Side-chain changes in a minibinder against a DUF4442 domain-containing protein

The binder covered a patch of strands, flanked by loops and helices, on its target, a DUF4442 domain-containing protein from the PVC group. This surface mixed nonpolar side chains with histidines and charged groups. All structures and binding outcomes described here were computed, and none came from an experiment.

Target sequence: MTSVTELPFNRFVGLQSAAAQPQLLQLPASPSYLNHLGTVHASALLALAEASSGEFLLRHFGGSDSLVPVVRHIDAKFRKPANGAVTSIASATPEALAELETALAAKGRGLLAIAVELHDESGTHVLSATIEWFLQRRR

Starting minibinder, 67 residues: MSAVQRFLKAMNRMQSAPLDREELEALAREIRRILEEALREGEDPEHVERLARVLEQELVIQRRKLQ

Backbone model:
């Protein structure tokens, strides 16, 4: 797997790789994502945010180990209505990454909080999220 | 183009181009100015702080490449 956009649910939603860095993923413009007010549905935005945090993990940790990641906690704040396509950026602090690396080495499991920001085509800040992942070595 | 759009474009350049140390630090200063402009344009300070953290995290990565 080269991207989380290949996973069945993310394909069903229609999530795509973003066109350029620093963005990771995008939710394309589509009437299928709109709520009754004509703006992008909150659930579509959450799907984009969660998937983007998974993409961050894949790019930082995919292929080096047999890590099994699962989401433990999602905290999201919806900021402004989204119009058109929505893109994501994601980050984790160097301290959080170092702590995860230490925990994986010491006990084969750890936590990582990933920050995700969503913007629409105009640059409007649509959503701010923190997604906490639990990672465990398979072997 | 909004300040957020300018931030994203400048971050793309930082991640996509092989920059020497002088060019990297100049681009970092440019991005910080863009974030200051976002505040003056009324962008939520919490959001600007999160974007600033994205920049600083990327600078750690880019500076390591120049060792």
């Amino acid at each position: 797997m080269t991207s989380v956009t290949e996973l069945p649910f993310n394909r069903f939603v229609g999530l795509q790789s973003a066109a350029a860095q620093p963005q990771l993923l995008q939710l394309p413009a589509s009437p299928s994502y709109l709520n009754h007010l004509g703006t992008v549905h909150a659930s579509a935005l959450l799907a984009l945010a969660e998937a983007s945090s998974g993409e961050f993990l894949l790019r930082h940790f995919g292929g080096s180990d047999s890590l099994v990641p699962v989401v433990r906690h999602i905290d999201a704040k919806f900021r402004k209505p989204a119009n058109g396509a929505v893109t994501s950026i994601a980050s984790a602090t160097p301290e959080a990454l170092a702590e995860l690396e230490t925990a994986l080495a010491a006990k084969g499991r750890g936590l990582l909080a990933i920050a995700v920001e969503l913007h629409d085509e105009s640059g409007t800040h649509v959503l701010s999220a923190t997604i906490e992942w639990f990672l465990q070595r398979r072997r | 183009m909004s300040a957020v759009q300018r931030f994203l474009k400048a971050m793309n350049r930082m991640q996509s181009a092989p920059l020497d140390r002088e060019e990297l630090e100049a681009l970092a200063r440019e991005i910080r100015r863009i974030l200051e402009e976002a505040l003056r344009e009324g962008e939520d300070p919490e959001h600007v702080e999160r974007l600033a953290r994205v920049l600083e995290q990327e600078l750690v990565i880019q500076r390591r490449k120049l060792q």

On the binder's first helix, Leu8 lay against target Ile89, while Met11, Asn12 and Gln15 met the target loop bearing Gln21 and Pro22. On its third helix, Glu46 paired with target Lys77 and Arg79, His47 with target His119 and His125, and Arg50 with target Glu117. Each candidate was made from the running best, initially this design, and compared with it. Changes always refer to the binder.

1. L51Q was predicted to weaken binding greatly. Binder Leu51 had only grazed target Ile89 and His119, yet with glutamine there the binder could not be placed reliably. The leucine may have supported the helical bundle or filled a nonpolar space unsuited to an amide. The starting design was kept.

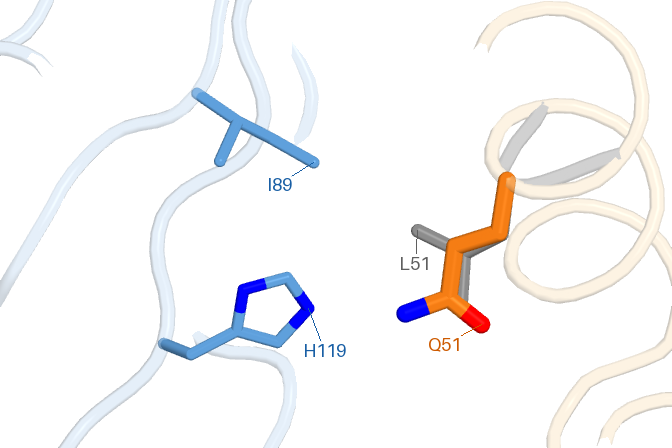
L51Q laid onto the earlier pose near target Ile89 and His119, with the old side chain gray, the new one orange and target residues blue. Only one of the repeated predictions is pictured each time, with dashes for its possible hydrogen bonds; a bond that most other predictions lack is treated as absent in the text.

2. With H47R, the modelled interaction got much weaker. Binder His47 had rested against target His119 and His125 and hydrogen-bonded to both, whereas the candidate had no dependable binding position. A long, charged arginine probably could not reproduce the fit of the compact ring, and histidine stayed.

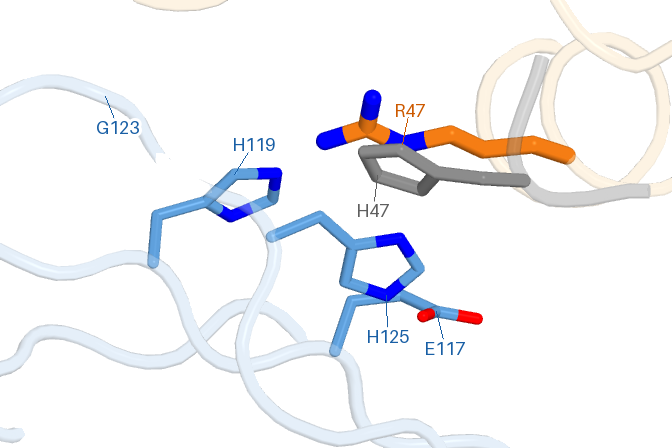
H47R beside target Glu117, His119, Gly123 and His125.

3. L8F/E46R/R50P was computed to be highly unfavorable. Binder Phe8 reached beyond target Ile89 to Pro22, Gln23 and His119, but Arg46 put a positive charge beside target Lys77 and Arg79, replacing salt bridges. Binder Pro50 lost the salt bridge to target Glu117 and the hydrogen bonds to Ser128 and the Ala129 backbone. Charge repulsion and proline's tendency to disrupt helices were both plausible causes. The set was discarded.

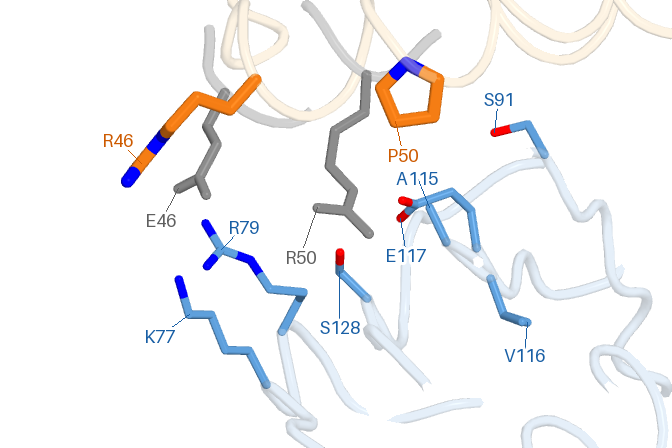
R50P and E46R with target residues including Lys77, Arg79, Glu117 and Ser128.

4. L8F/Q15M/Q57S was predicted to improve binding and became the running best. Binder Phe8 lay on target Pro22 and Gln23 instead of Ile89, and Met15 added target Arg59 to its contacts with Gln21 and Pro22. The smaller binder Ser57 still touched target Ser91 and hydrogen-bonded to the Ala92 backbone. The binder shifted, giving up packing by its Val4 and Gln5, while its Glu56 reached target Pro94 and its Glu58 formed a salt bridge with target Arg59. No single change could be credited.

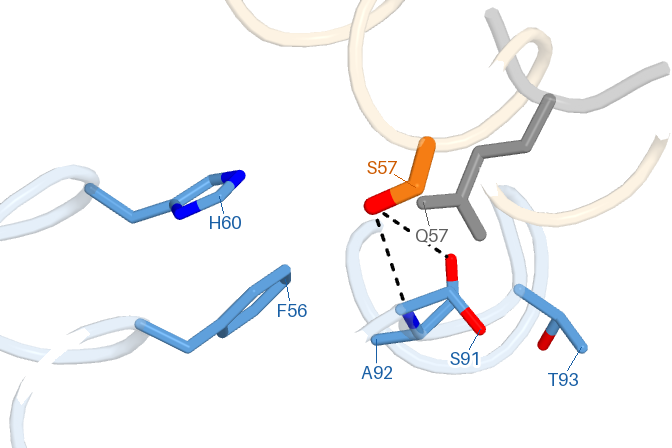
Q57S among target Phe56, His60, Ser91, Ala92 and Thr93.

5. M11Y/M15L/V54F was predicted to impair binding severely and was dropped. Binder Met11 and Met15 had lain against target Pro22, and binder Val54 against target Ile89, but the candidate yielded no trustworthy complex. The bulky rings may have crowded these sites, although their effects could not be separated from that of the leucine.

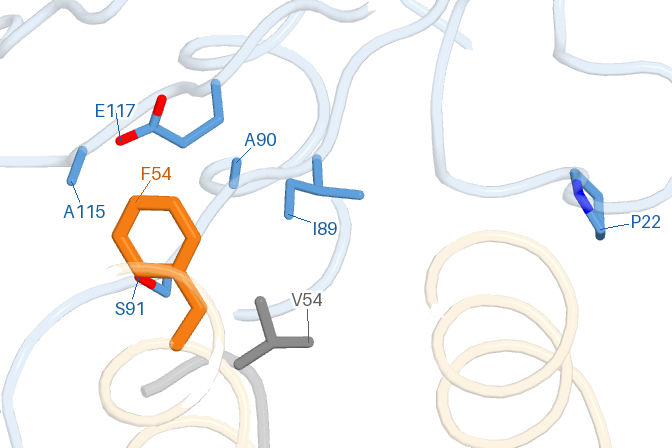
V54F with target residues including Pro22, Ile89 and Ser91.

6. S57I made the modelled interaction much weaker. Binder Ile57 touched target Ser91 and Ala92 but had no hydroxyl to bond to the Ala92 backbone. The binder moved, gaining some contacts while losing packing against target Arg59, His125 and Pro94. The lost hydrogen bond, the branched bulk or both probably mattered, and serine was retained.

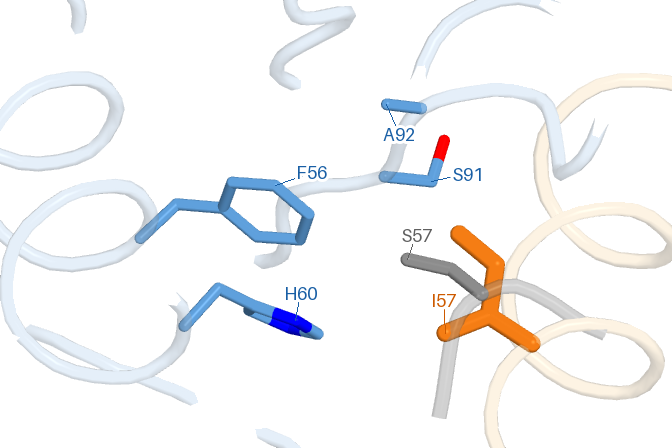
S57I near target Phe56, His60, Ser91 and Ala92.

7. S16H/V54T was computed to be strongly unfavorable and was not carried forward. Binder Ser16 had hydrogen-bonded to target Gln21, and binder Val54 had covered target Ile89; the new arrangement was too uncertain to describe. Threonine resembles valine in shape, but its hydroxyl may have suited that nonpolar contact poorly. The histidine could also have contributed.

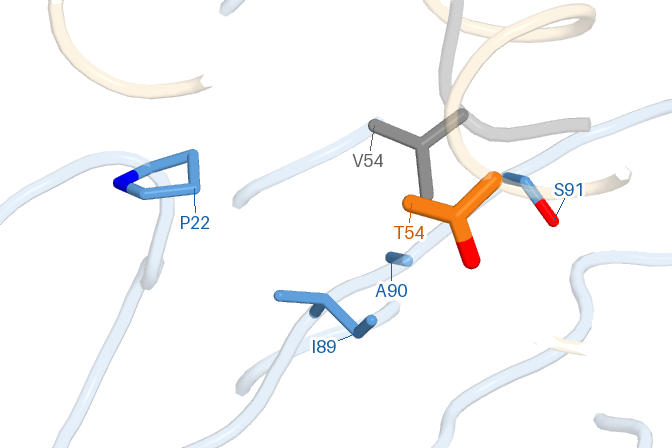
V54T beside target Pro22, Ile89, Ala90 and Ser91.

8. S16V/L51R was predicted to weaken binding sharply. The hydrogen bond from binder Ser16 to target Gln21 disappeared, as did the light contact of binder Leu51 with target Ile89, and neither replacement engaged the target consistently. As with L51Q, a polar group at position 51 may have disturbed nonpolar packing. Neither change was kept.

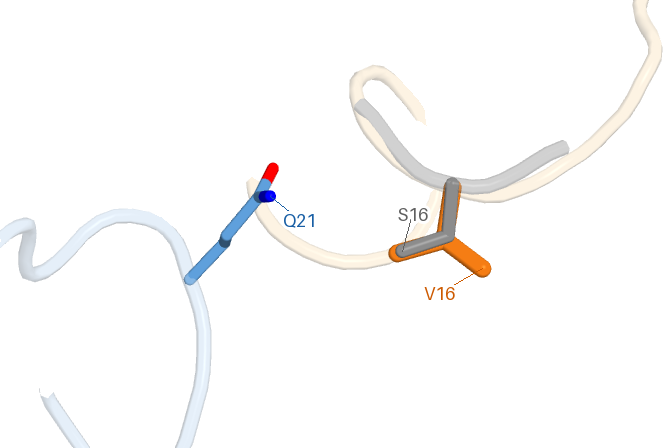
S16V next to target Gln21.

9. After F8V/E56H, the modelled interaction was far weaker, and the running best stood. Binder Phe8 had covered target Pro22 and Gln23, and binder Glu56 had leaned on target Pro94. No reliable placement emerged for the candidate. Valine may have been too short to reach the loop, but its effect was not isolated.

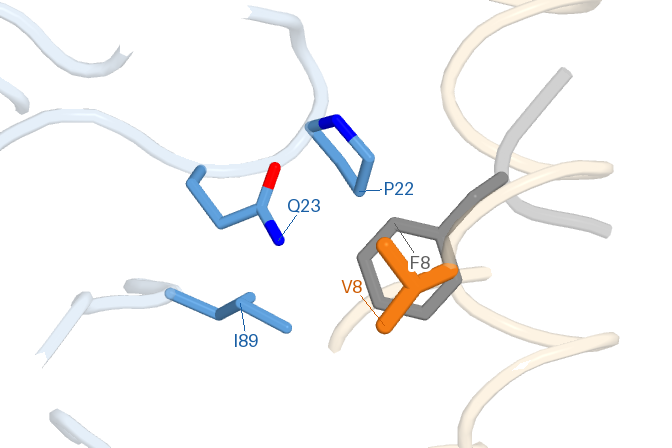
F8V with target Pro22, Gln23 and Ile89.

10. V54M was predicted to impair binding greatly. Binder Val54 had sat against target Ile89, and with methionine the binder's position became uncertain. Since both side chains are nonpolar, the result suggested that this site depended on a compact shape and that hydrophobicity alone was insufficient. Valine remained.

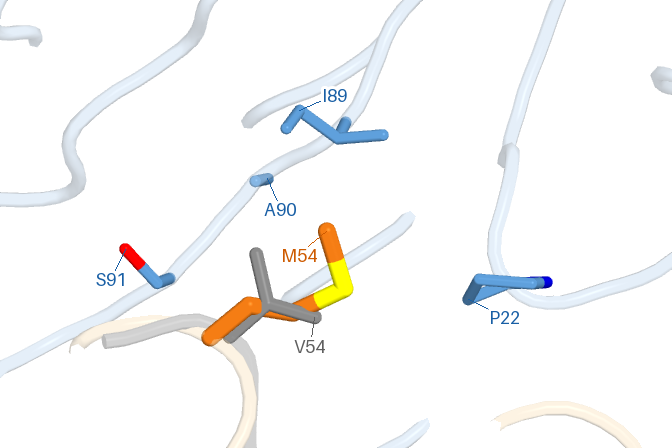
V54M near target Pro22, Ile89, Ala90 and Ser91.

11. M15Q/L55F/I61Y was computed to be very unfavorable and was set aside. Binder Met15 had touched target Gln21, Pro22 and Arg59, binder Ile61 had met target Arg59 and His60, and binder Leu55 had made no lasting contact. Without a credible model of the new complex, the contacts could not show which change did the harm.

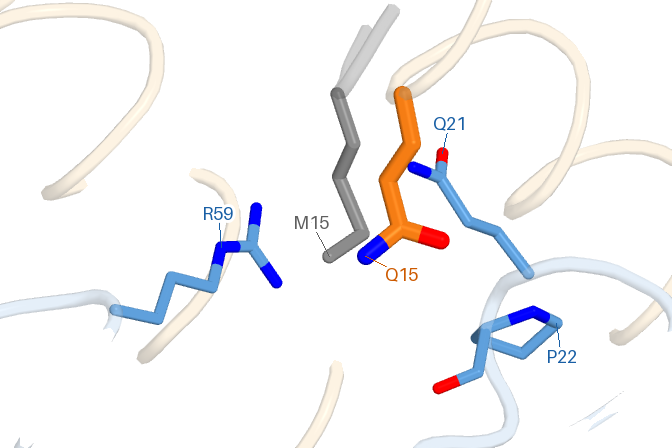
M15Q beside target Gln21, Pro22 and Arg59.

12. A3S/M15Q was predicted to weaken binding markedly and was also discarded. Binder position 3 had no persistent target contact in either form. Binder Gln15 still met target Gln21 and Pro22 but not Arg59, and the salt bridge from binder Glu58 to that arginine vanished, along with packing on target Pro94 and His125. New contacts from binder Glu46 did not compensate. Methionine's nonpolar chain probably suited this site better than an amide.

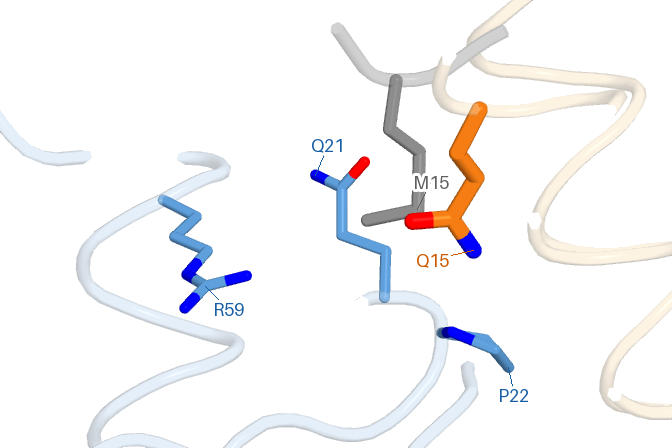
M15Q with target Gln21, Pro22 and Arg59.

13. With A3S/F8Y, the modelled interaction got stronger, and both changes entered the running best. Binder Tyr8 kept the contacts with target Pro22 and Gln23 and added Ile89, while binder Arg64 gained a hydrogen bond to the backbone of target His60. Binder Ser3 again made no stable contact. Its presence in both this candidate and the previous one pointed to F8Y for the gain and M15Q for the loss, although neither was tested alone.

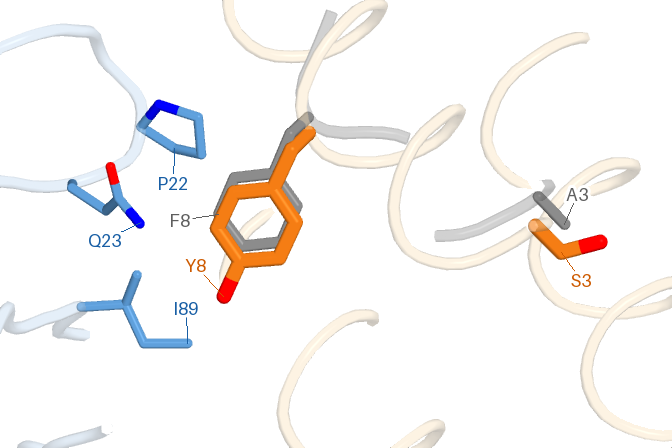
F8Y and A3S, shown with target Pro22, Gln23 and Ile89.

14. M15E/R53V/E58Q was predicted to impair binding heavily and was rejected. Binder Met15 had lain on target Gln21 and Pro22, binder Arg53 had brushed target Ser91 and Ala92, and binder Glu58 had paired with target Arg59. The candidate could not be positioned with confidence. Placing a charge beside the proline and removing the salt bridge could each have been costly.

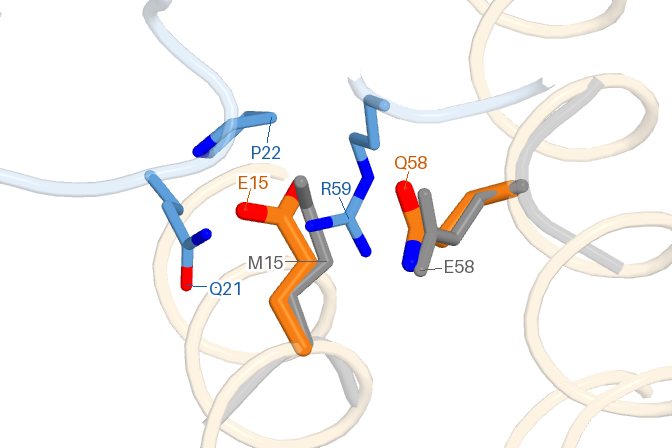
M15E and E58Q laid onto the earlier pose near target Gln21, Pro22 and Arg59.

15. I61F was predicted to strengthen binding and joined the running best. Like isoleucine, binder Phe61 rested on target Arg59 and His60, but its flat ring may have fitted their planar groups better. Elsewhere, binder Arg50 gained a hydrogen bond to target His119, and binder Lys65 no longer sat near the like charge of target Arg59. Hydrogen bonds from binder Ser16 and Arg64 were lost, so they appeared dispensable.

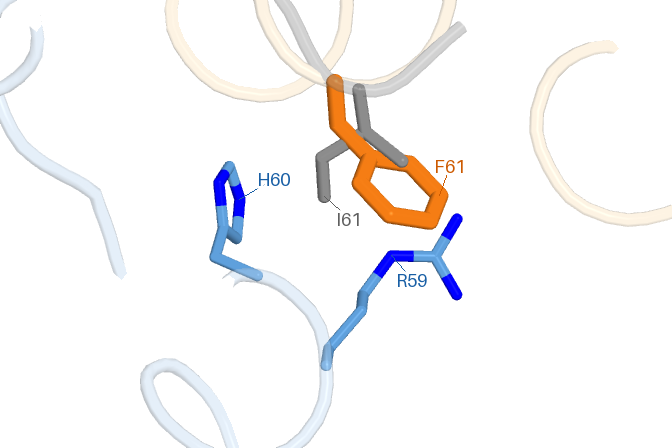
I61F against target Arg59 and His60.

16. M15Q/R53Q/S57N left the modelled interaction much weaker and was not adopted. Binder Gln15 kept the loop contacts, while Gln53 traded a salt bridge with target Glu117 for contacts along target Ser91, Ala92 and Thr93. Binder Asn57 preserved the hydrogen bond to the target Ala92 backbone but lost contact with target Phe56. The binder shifted, and its Arg50 let go of target His119 and His125. Keeping the backbone bond was evidently not enough to offset the combined changes.

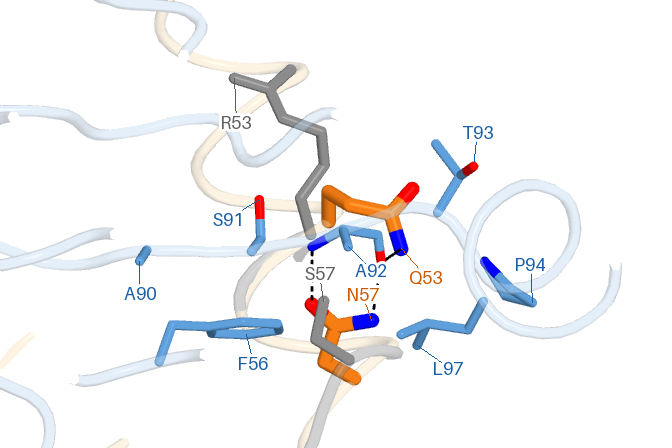
S57N and R53Q with target residues including Phe56, Ser91, Ala92 and Thr93.

17. R50E was computed to be roughly neutral, leaving the running best in place. Binder Arg50 had lain against target Glu117 and His125 and hydrogen-bonded to His119 and His125. Binder Glu50 kept the bond to target His119 and added contact with Ile89, but lost His125 and brought a negative charge close to Glu117. These gains and losses may have balanced.

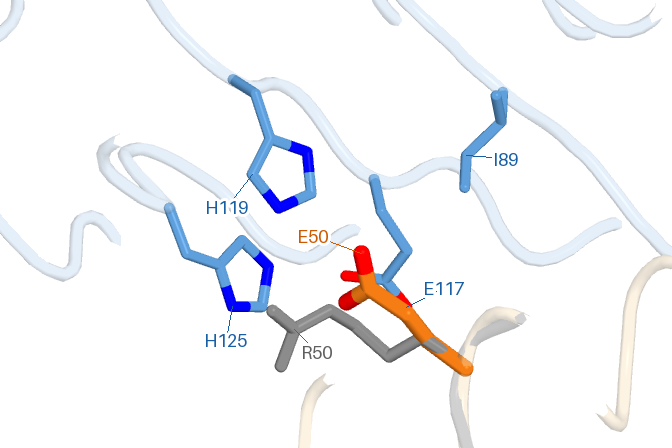
R50E among target Ile89, Glu117, His119 and His125.

The best design overall was candidate 15, which carried A3S/F8Y/Q15M/Q57S/I61F relative to the start. It was predicted to bind far more strongly than the starting design, and its interface was modelled with confidence.

Final sequence: MSSVQRFYKAMNRMMSAPLDREELEALAREIRRILEEALREGEDPEHVERLARVLESELVFQRRKLQ

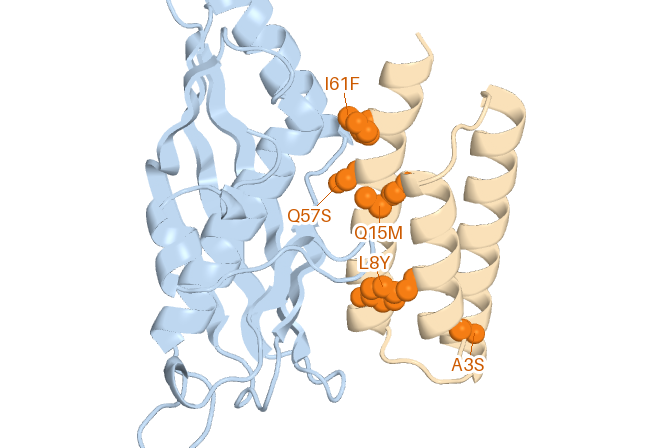
The whole final complex, with the target pale blue, the binder pale orange and side chains that differ from the start as orange spheres.

On the binder's first helix, the predictions favored broad, largely nonpolar coverage of the target loop around Pro22. This meant an aromatic ring at position 8, preferably tyrosine, which also reached target Ile89, together with methionines at 11 and 15 and a hydrogen bond from Asn12 to the target Gln21 backbone.

On the third helix, they favored a compact valine at 54 against target Ile89, a small hydrogen-bonding serine at 57 beside the target Ala92 backbone, and phenylalanine at 61 against target Arg59 and His60. Binder Glu56 and Val60 covered target Pro94, while binder Arg53, Glu58 and Arg64 formed salt bridges with target Glu117, Arg59 and Glu101, respectively, although none of these was tested alone. Binder position 50 accepted either arginine or glutamate, both of which hydrogen-bonded to target His119.

The clearest changes to avoid, according to the predictions, were a polar residue at 51, arginine at 47, a longer side chain at 54 and isoleucine at 57. Polar replacements for binder Met15, a positive charge facing target Lys77 and Arg79, and proline within the third helix were also disfavored, though only ever in combination with other changes.